# Fitting a two-helix minibinder to a ferritin-like protein

How can a small protein grip a surface where oily and charged side chains lie side by side? Covering the oily groups releases water, but covering a charge is costly unless it gains a partner. A largely helical site on a ferritin-like domain-containing protein from Clostridia poses this problem to a 71-residue minibinder.

Target sequence: MDEKQVVQTLSWFYSLELGQVDLYNAQSHQVEDIYLKKALQRIAVIEQQHVDNMAAEIKKRGYNPSPVGDILGPFIARITGSVVGYAGPIAILRTDIAVEEKAMRDYKDFILKSGHDEHLFDLLWSNLLDEDFHTAWFANKLRELEKNQGKLHPGFVRH

Starting binder sequence: DEEEREEEAFRLFLEKIEKRQELRKKLEKKLRKALKKSRKSRKAGDGDPTKKVLRKLLDEFDELSKEFRDE

Structure prediction before any mutation:
């Protein structure tokens, strides 16, 4: 990749990470499950660090960080389909896993195209590992909620 | 109560982070070795050995991530 292509790709990730910050913050205000709310807030802070790191790298290369558009909106619309309705914590977690997995795929592709640049690799690898941690947490939480939903009376107050 | 459930959830999250840090350390060690080796191959006129090394590393990352995510 040449320098212009690298900066264009960094700007793409800047926009993607901004979308993740907004998504996870918005979801945190919707959910009542305190564990999920706190995790979304903390993960949004980490995604803000990714935004800042992308902006810093763009500036270091002599450009101004600028969003290239809404990347996540169209993606989320596609994976949730045309059914507009109930959005509980399970639906939120499934959306978040898909978003994190998209981010991981995009980071891996950028690493493969630019991995000869050791500084850029260190930046991208660090962010990839964070997305992997987020995916794992969301997946584990989803599994717990789906298990509890299947066992409506496993020690809940309904007794 | 809410505070006890929050503390337990945070503790479980930290446990996942610790396991991930172990995987991260392992992969990072392999990465640094592989990049050093790929630079030597590049000077020898082989194709794009850095990209091959990165593909293998990312494949190993995927395998470890999938294994952890499934359990």
């Amino acid at each position: 990749m040449d320098e212009k292509q690298v900066v264009q790709t960094l700007s793409w990730f800047y926009s993607l990470e901004l979308g993740q910050v907004d998504l996870y913050n918005a979801q945190s205000h919707q959910v009542e499950d305190i564990y999920l709310k706190k995790a979304l807030q903390r993960i949004a802070v980490i995604e803000q660090q990714h935004v800042d790191n992308m902006a810093a790298e763009i500036k270091k290369r002599g450009y101004n960080p600028s969003p290239v558009g809404d990347i996540l909106g169209p993606f989320i619309a596609r994976i949730t389909g045309s059914v507009v309705g109930y959005a509980g914590p399970i639906a939120i977690l499934r959306t978040d896993i898909a978003v994190e997995e998209k981010a991981m795929r995009d980071y891996k592709d950028f690493i493969l195209k630019s991995g000869h640049d050791e500084h850029l690799f260190d930046l991208l690898w660090s962010n990839l590992l964070d997305e992997d941690f987020h995916t794992a947490w969301f997946a584990n939480k989803l599994r717990e909620l789906e298990k509890n939903q299947g066992k409506l009376h496993p020690g809940f107050v309904r007794h | 109560d809410e505070e006890e459930r929050e503390e337990e959830a945070f503790r479980l999250f930290l446990e996942k982070i610790e396991k991930r840090q172990e995987l991260r350390k392992k992969l990072e060690k392999k990465l640094r070795k592989a990049l050093k080796k790929s630079r030597k191959s590049r000077k020898a006129g082989d194709g794009d050995p850095t990209k091959k090394v990165l593909r293998k590393l990312l494949d190993e990352f995927d395998e470890l991530s999938k294994e952890f995510r499934d359990e």

Every structure here is computed, and every outcome is a prediction from a modelled interface, not a measurement. Each trial alters the running best, which is replaced only by a predicted improvement. A letter joined to a number, such as Y35, always denotes a target residue, while binder residues go by position.

## E to L at position 6, D to W at position 70

The glutamate rests against the target's K38, and the aspartate grazes R143. Should these swaps be expected to gain binding?

No, predicted binding is unchanged. The leucine moves to Y35, and the tryptophan has a hydrogen bond to R143 involving the backbone. These peripheral contacts apparently add little overall, so the starting design stays.

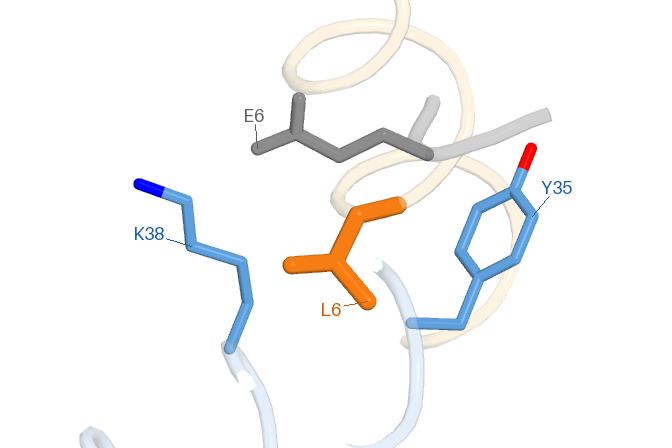
E to L at position 6 near Y35 and K38, with the old side chain gray, the new one orange and target residues blue. Dashes in these pictures mark polar contacts in a single prediction; some don't hold up in repeat predictions, and the text doesn't count them.

## L to M at position 31

This leucine in the first helix lies against the target's F121. Should methionine be predicted to bind worse than the running best?

No, about the same, and leucine stays. Methionine touches W125 as well as F121, but its greater flexibility may offset the extra reach.

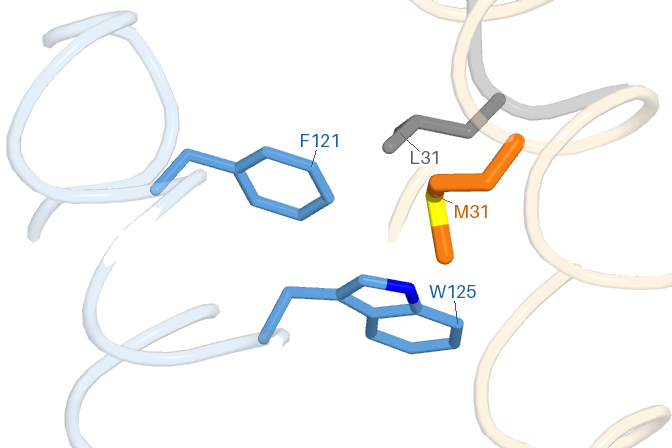
L to M at position 31, with the target's F121 and W125.

## R to Y at position 42

This arginine, late in the first helix, only brushes H116 in a target loop. How does tyrosine affect predicted affinity?

It increases, and the swap is carried forward. Tyrosine settles against H116, as does the arginine at position 39, although position 31 leaves F121. A flat ring probably suits the histidine better than a long, mobile cation does.

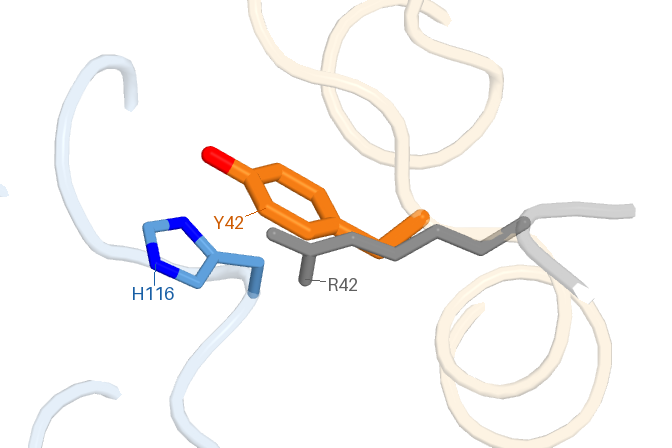
R to Y at position 42 beside H116, with the old binder overlaid on the new pose.

## R to Q at position 32

The arginine lies on the target's F121 and forms a salt bridge with D122. Does glutamine compromise binding?

No, modelled binding is intact, though the swap is not kept. Glutamine gives up both contacts and merely skims E118. The bridge may be worth little because water competes for its charges.

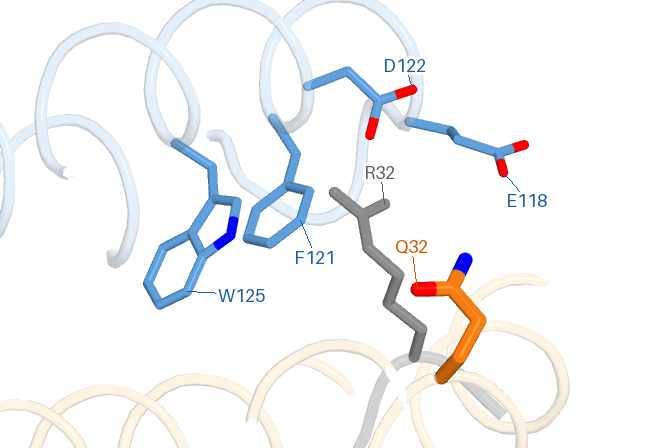
R to Q at position 32, with the target's E118, F121, D122 and W125.

## F to L at position 10, F to P at position 61

The first phenylalanine touches Y35 and W137. The other, in the second helix, nestles among M104, K108, W125, L128, L129 and D132. Is this a predicted gain-of-binding variant?

No, it is predicted to lose binding and is discarded. The pose shifts, leucine only grazes K38 and R42, and proline holds no lasting contact. Proline both removes a well-embedded ring and disrupts helical hydrogen bonding, making it the likelier culprit, though neither swap is tested alone.

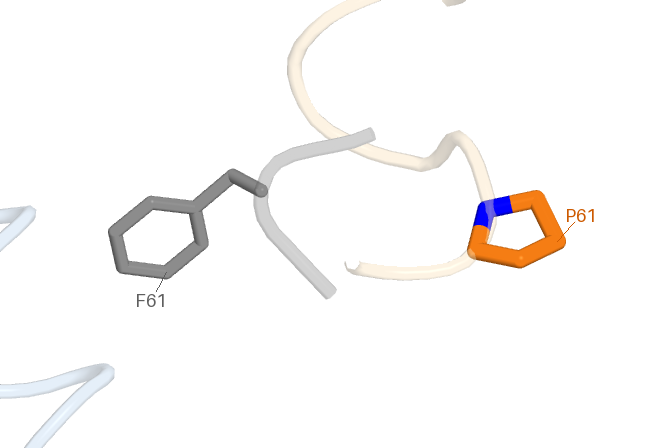
F to P at position 61, with the old binder overlaid on the new pose and no target residue near enough to draw.

## R to Y at position 20, L to F at position 58

The arginine forms a salt bridge with the target's D132, and the leucine touches K108. Should we expect this variant to bind worse than the running best?

No, it is predicted to bind better, and both swaps are kept. Tyrosine lies against L129, D132 and F133, hydrogen bonding to D132 and the backbone of L129. Phenylalanine adds I111, L112 and L128 to the K108 contact. Both cover more oily surface, and tyrosine still gives D132 a polar partner, so either could explain the gain.

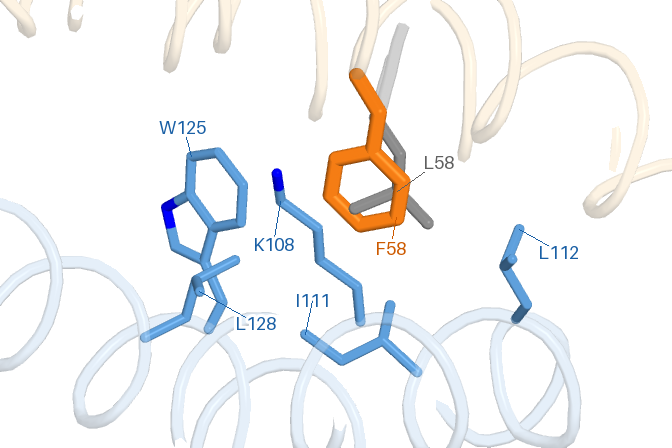
L to F at position 58, with the target's K108, I111, L112, W125 and L128.

## F to I at position 13

This ring in the first helix sits among the target's A39, R42, I43, F133 and W137. What does isoleucine do to predicted affinity?

It decreases, so phenylalanine stays. Of those partners, isoleucine retains only W137. Being hydrophobic is apparently not enough, since the short, branched chain cannot span the same space.

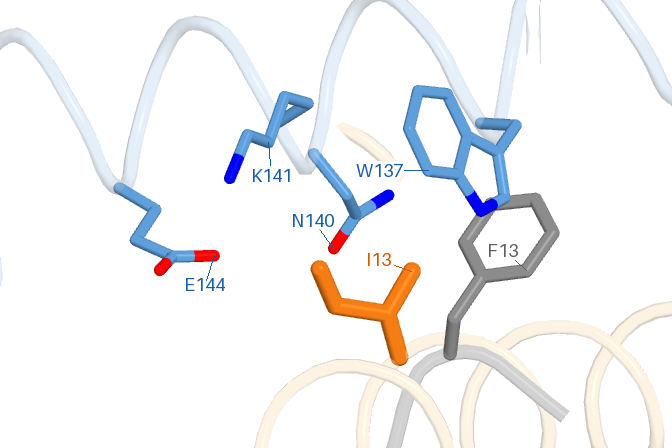
F to I at position 13 with W137, N140, K141 and E144, the old binder overlaid on the new pose.

## R to K at position 24, K to E at position 43, L to Q at position 57

The arginine pairs with the target's D132, while the other two residues have no persistent contact in this model. Do these swaps compromise binding?

No, predicted binding holds level, and none is adopted. Lysine preserves the salt bridge, glutamate stays clear of the target, and glutamine brushes W125. Conserving the one engaged charge probably explains the tolerance.

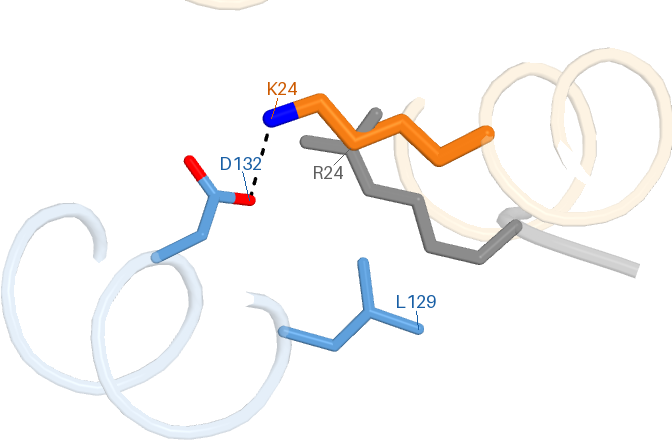
R to K at position 24, with the target's L129 and D132.

## R to E at position 5, A to G at position 9, R to K at position 55

Position 5 makes no regular contact, the alanine fits against the target's Y35 and K38, and position 55 leans on L112. Should this variant count as a predicted gain in binding?

No, the predicted loss is large, and it is dropped. Lysine keeps L112, but neither glutamate nor glycine holds the target, and position 13 loses R42 and I43. Glycine removes a snug methyl group and tends to loosen helices, so it is a plausible but unproven cause.

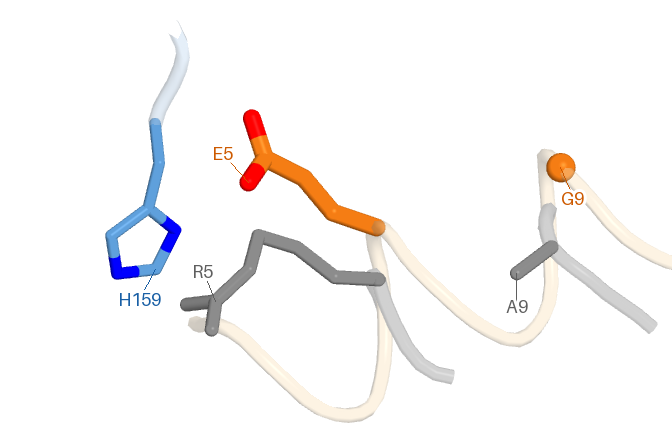
A to G at position 9 and R to E at position 5 with H159, the old binder overlaid on the new pose.

## L to Y at position 12, F to T at position 68

The leucine touches the target's Y35, and the phenylalanine covers F133 and A136. Is this pair expected to bind worse than the running best?

No, about the same, and the running best stands. Tyrosine reaches W137 as well as Y35. Threonine keeps A136 and gains a backbone-mediated hydrogen bond with N140, but loses F133. The swaps may cancel, or both may matter little.

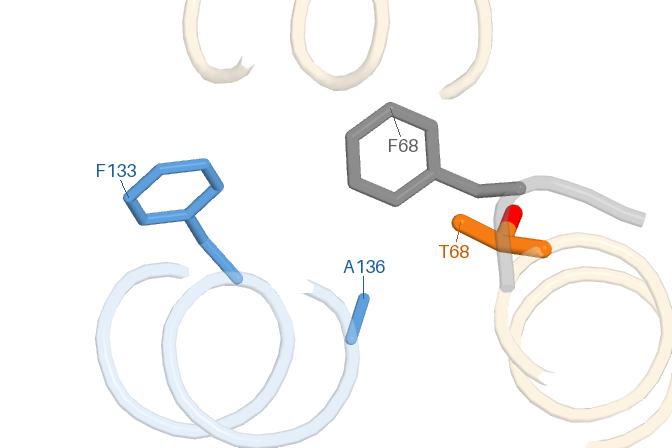
F to T at position 68, with the target's F133 and A136.

## L to V at position 35, R to N at position 39, R to K at position 69

The leucine touches F121. Position 39 lies along H116, forms a salt bridge with E118 and hydrogen bonds to the G115 backbone. Position 69 pairs with E101, rests on T135 and A136, and has a backbone-mediated hydrogen bond with R143. How does predicted affinity respond?

It falls sharply, and the swaps are rejected. Valine keeps F121, and asparagine keeps only H116. Lysine retains T135 and A136 but trades E101 for D132 and loses R143. The missing polar links may be responsible, though the blame cannot be divided.

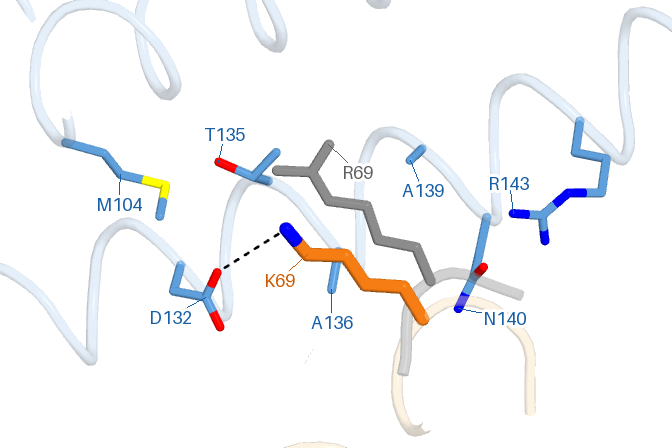
R to K at position 69, with the target's M104, D132, T135, A136, A139, N140 and R143.

## F to M at position 13, K to V at position 16

The phenylalanine contacts the target's A39, R42, I43, F133 and W137, and the lysine lies on F133. Do these swaps compromise binding?

Yes, severely in the prediction, so neither is kept. Both new residues lack stable contacts, and position 6 lets go of I34 and K38. As with isoleucine, losing the ring probably unseats this end of the helix, although valine may contribute.

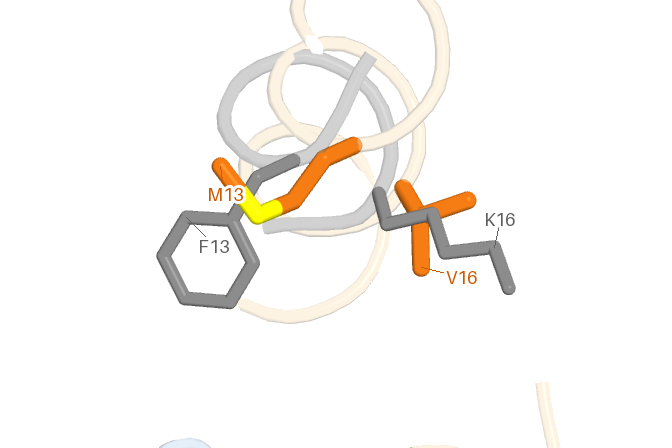
F to M at position 13 and K to V at position 16, with the old binder overlaid on the new pose and no target residue close enough to show.

## R to Q at position 39

This arginine engages the target's H116, E118 and G115 backbone. Should glutamine be expected to gain binding?

No, predicted binding weakens, and arginine stays. Glutamine only skims H116. Like asparagine earlier, it is shorter and uncharged, which suggests that this spot needs reach and a positive charge.

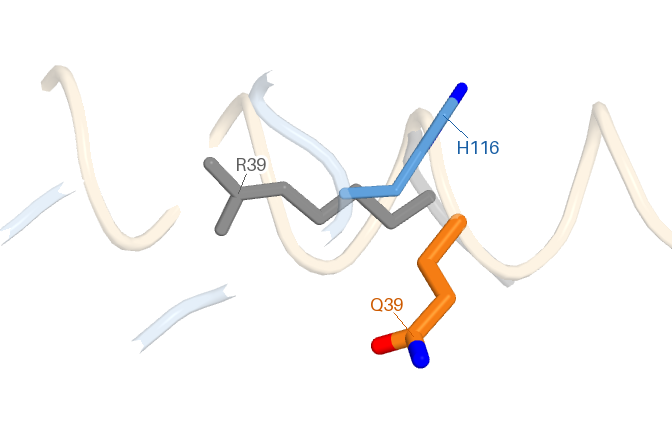
R to Q at position 39 beside H116, with the old binder overlaid on the new pose.

## L to Y at position 12, L to D at position 14, I to Y at position 17

These residues touch the target's Y35, R42 (only lightly) and F133, respectively. Should the variant be predicted to bind worse than the running best?

No, it is expected to bind better, and all three swaps go forward. Position 12 adds W137 and a hydrogen bond to N140, aspartate forms a salt bridge with R42, and position 17 stays on F133. Charge pairing and aromatic packing could both help. Tyrosine at position 12 also appeared in a neutral pair, so it cannot be credited alone.

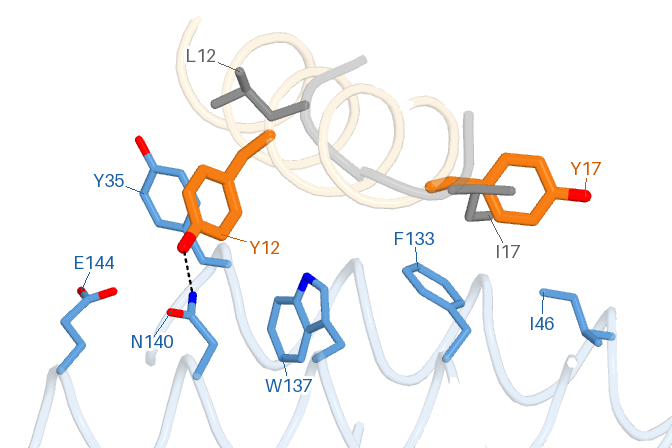
L to Y at position 12 and I to Y at position 17, with Y35, I46, F133, W137, N140 and E144.

## F to Y at position 13, L to F at position 54

The phenylalanine sits among the target's A39, R42, I43, F133 and W137, and the leucine touches L112 and F121. What is the effect on predicted affinity?

It declines, and both swaps are set aside. Tyrosine keeps the same partners, while the ring at position 54 keeps F121 and exchanges L112 for I111 and G115. The contacts do not explain the loss, though a buried hydroxyl or crowding might.

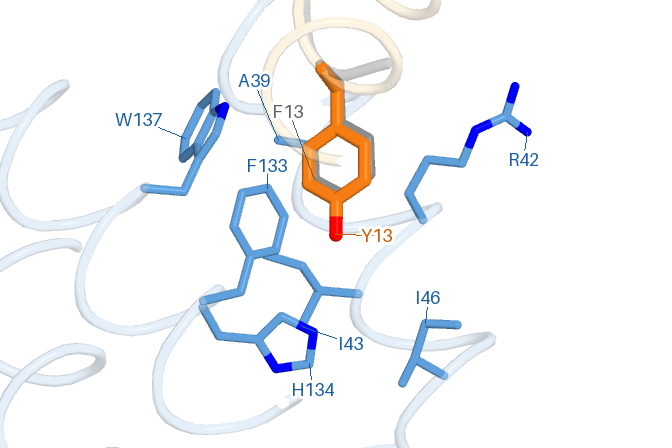
F to Y at position 13, with the target's A39, R42, I43, I46, F133, H134 and W137.

## L to E at position 54

This leucine in the second helix rests on the target's L112 and F121. Does glutamate compromise binding?

Yes, predicted binding is far weaker, so leucine stays. Glutamate keeps only L112, and position 61 loses L128. An unpaired charge probably pays heavily for shedding water in this oily patch.

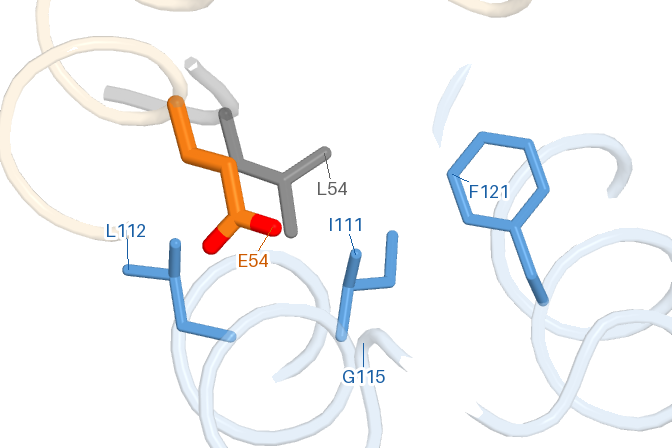
L to E at position 54, with the target's I111, L112, G115 and F121.

## S to A at position 41, F to M at position 58

The serine has no regular target contact, and the phenylalanine touches K108, I111, L112 and W125. Is this a predicted gain-of-binding variant?

Yes, it gains predicted binding and becomes the running best. Alanine stays off the target and methionine keeps the same partners, so the contacts leave the gain unexplained. Alanine may steady the helix, or methionine may fit more comfortably.

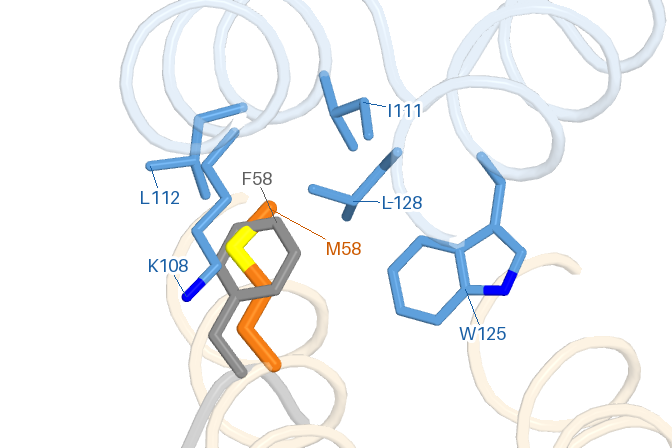
F to M at position 58, with the target's K108, I111, L112, W125 and L128.

## L to W at position 27, R to K at position 69

The leucine grazes the target's W125 and L129. The arginine now pairs with D132 and lies on T135 and A136. Is this variant expected to bind worse than the running best?

Yes, it is predicted to be worse and is not kept. Tryptophan finds no lasting contact, lysine keeps D132 and A136 but loses T135, and position 61 slips from M104, K108 and L128. Either swap could be disturbing the seating of the second helix.

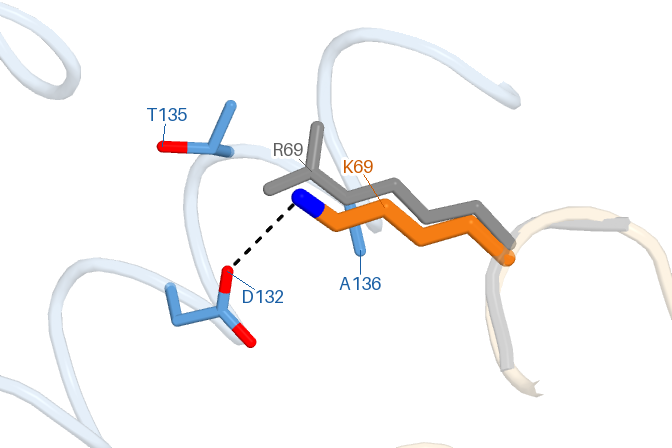
R to K at position 69, with the target's D132, T135 and A136.

## E to F at position 6, L to M at position 35, D to G at position 62

The glutamate touches the target's I34 and pairs with K38, the leucine rests on E118 and F121, and the aspartate pairs with K108. What happens to predicted affinity?

It drops steeply, and the variant is discarded. Phenylalanine touches K38 without a salt bridge, methionine and glycine hold no contact, and positions 57 and 61 leave W125. Lost charge pairing, lost packing and a glycine within the helix may all contribute.

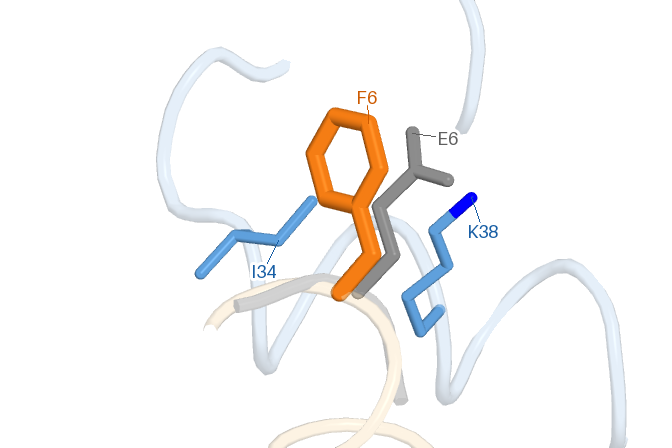
E to F at position 6, with the target's I34 and K38.

## What this target wants from a binder

The overall best arises in the trial that places alanine at position 41 and methionine at 58. It also carries tyrosines at positions 12, 17, 20 and 42 and aspartate at 14. Its modelled interface is confident, and it is predicted to bind far better than the start.

Final binder sequence: DEEEREEEAFRYFDEKYEKYQELRKKLEKKLRKALKKSRKAYKAGDGDPTKKVLRKLMDEFDELSKEFRDE

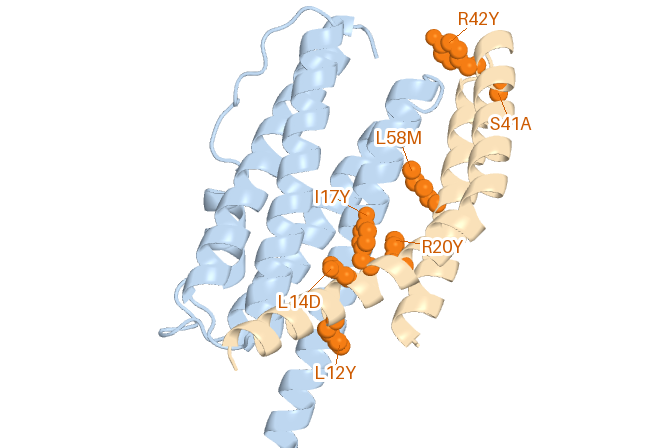
The final complex, with the target pale blue, the binder pale orange and side chains that differ from the start as orange spheres.

The predictions favor a hydrophobic core bordered by tyrosines and paired charges. Single swaps give the clearest evidence, supporting phenylalanine at position 13 between the target's I43, F133 and W137, leucine at 54 against L112 and F121, arginine at 39 beside E118, and tyrosine at 42 on H116.

Combined swaps suggest keeping alanine at position 9 against Y35, methionine at 58 against I111 and L112, and phenylalanine at 61 by W125 and L128. They also support tyrosines at 12, 17 and 20 along W137, F133 and D132, aspartates at 14 and 62 facing the target's R42 and K108, and arginine at 69 near D132. Positions 31 and 32 tolerate the swaps tried there.

The predictions argue against removing the ring at position 13, placing a negative charge at 54 or neutralizing 39. Less directly, they discourage glycine or proline where a helix meets the target.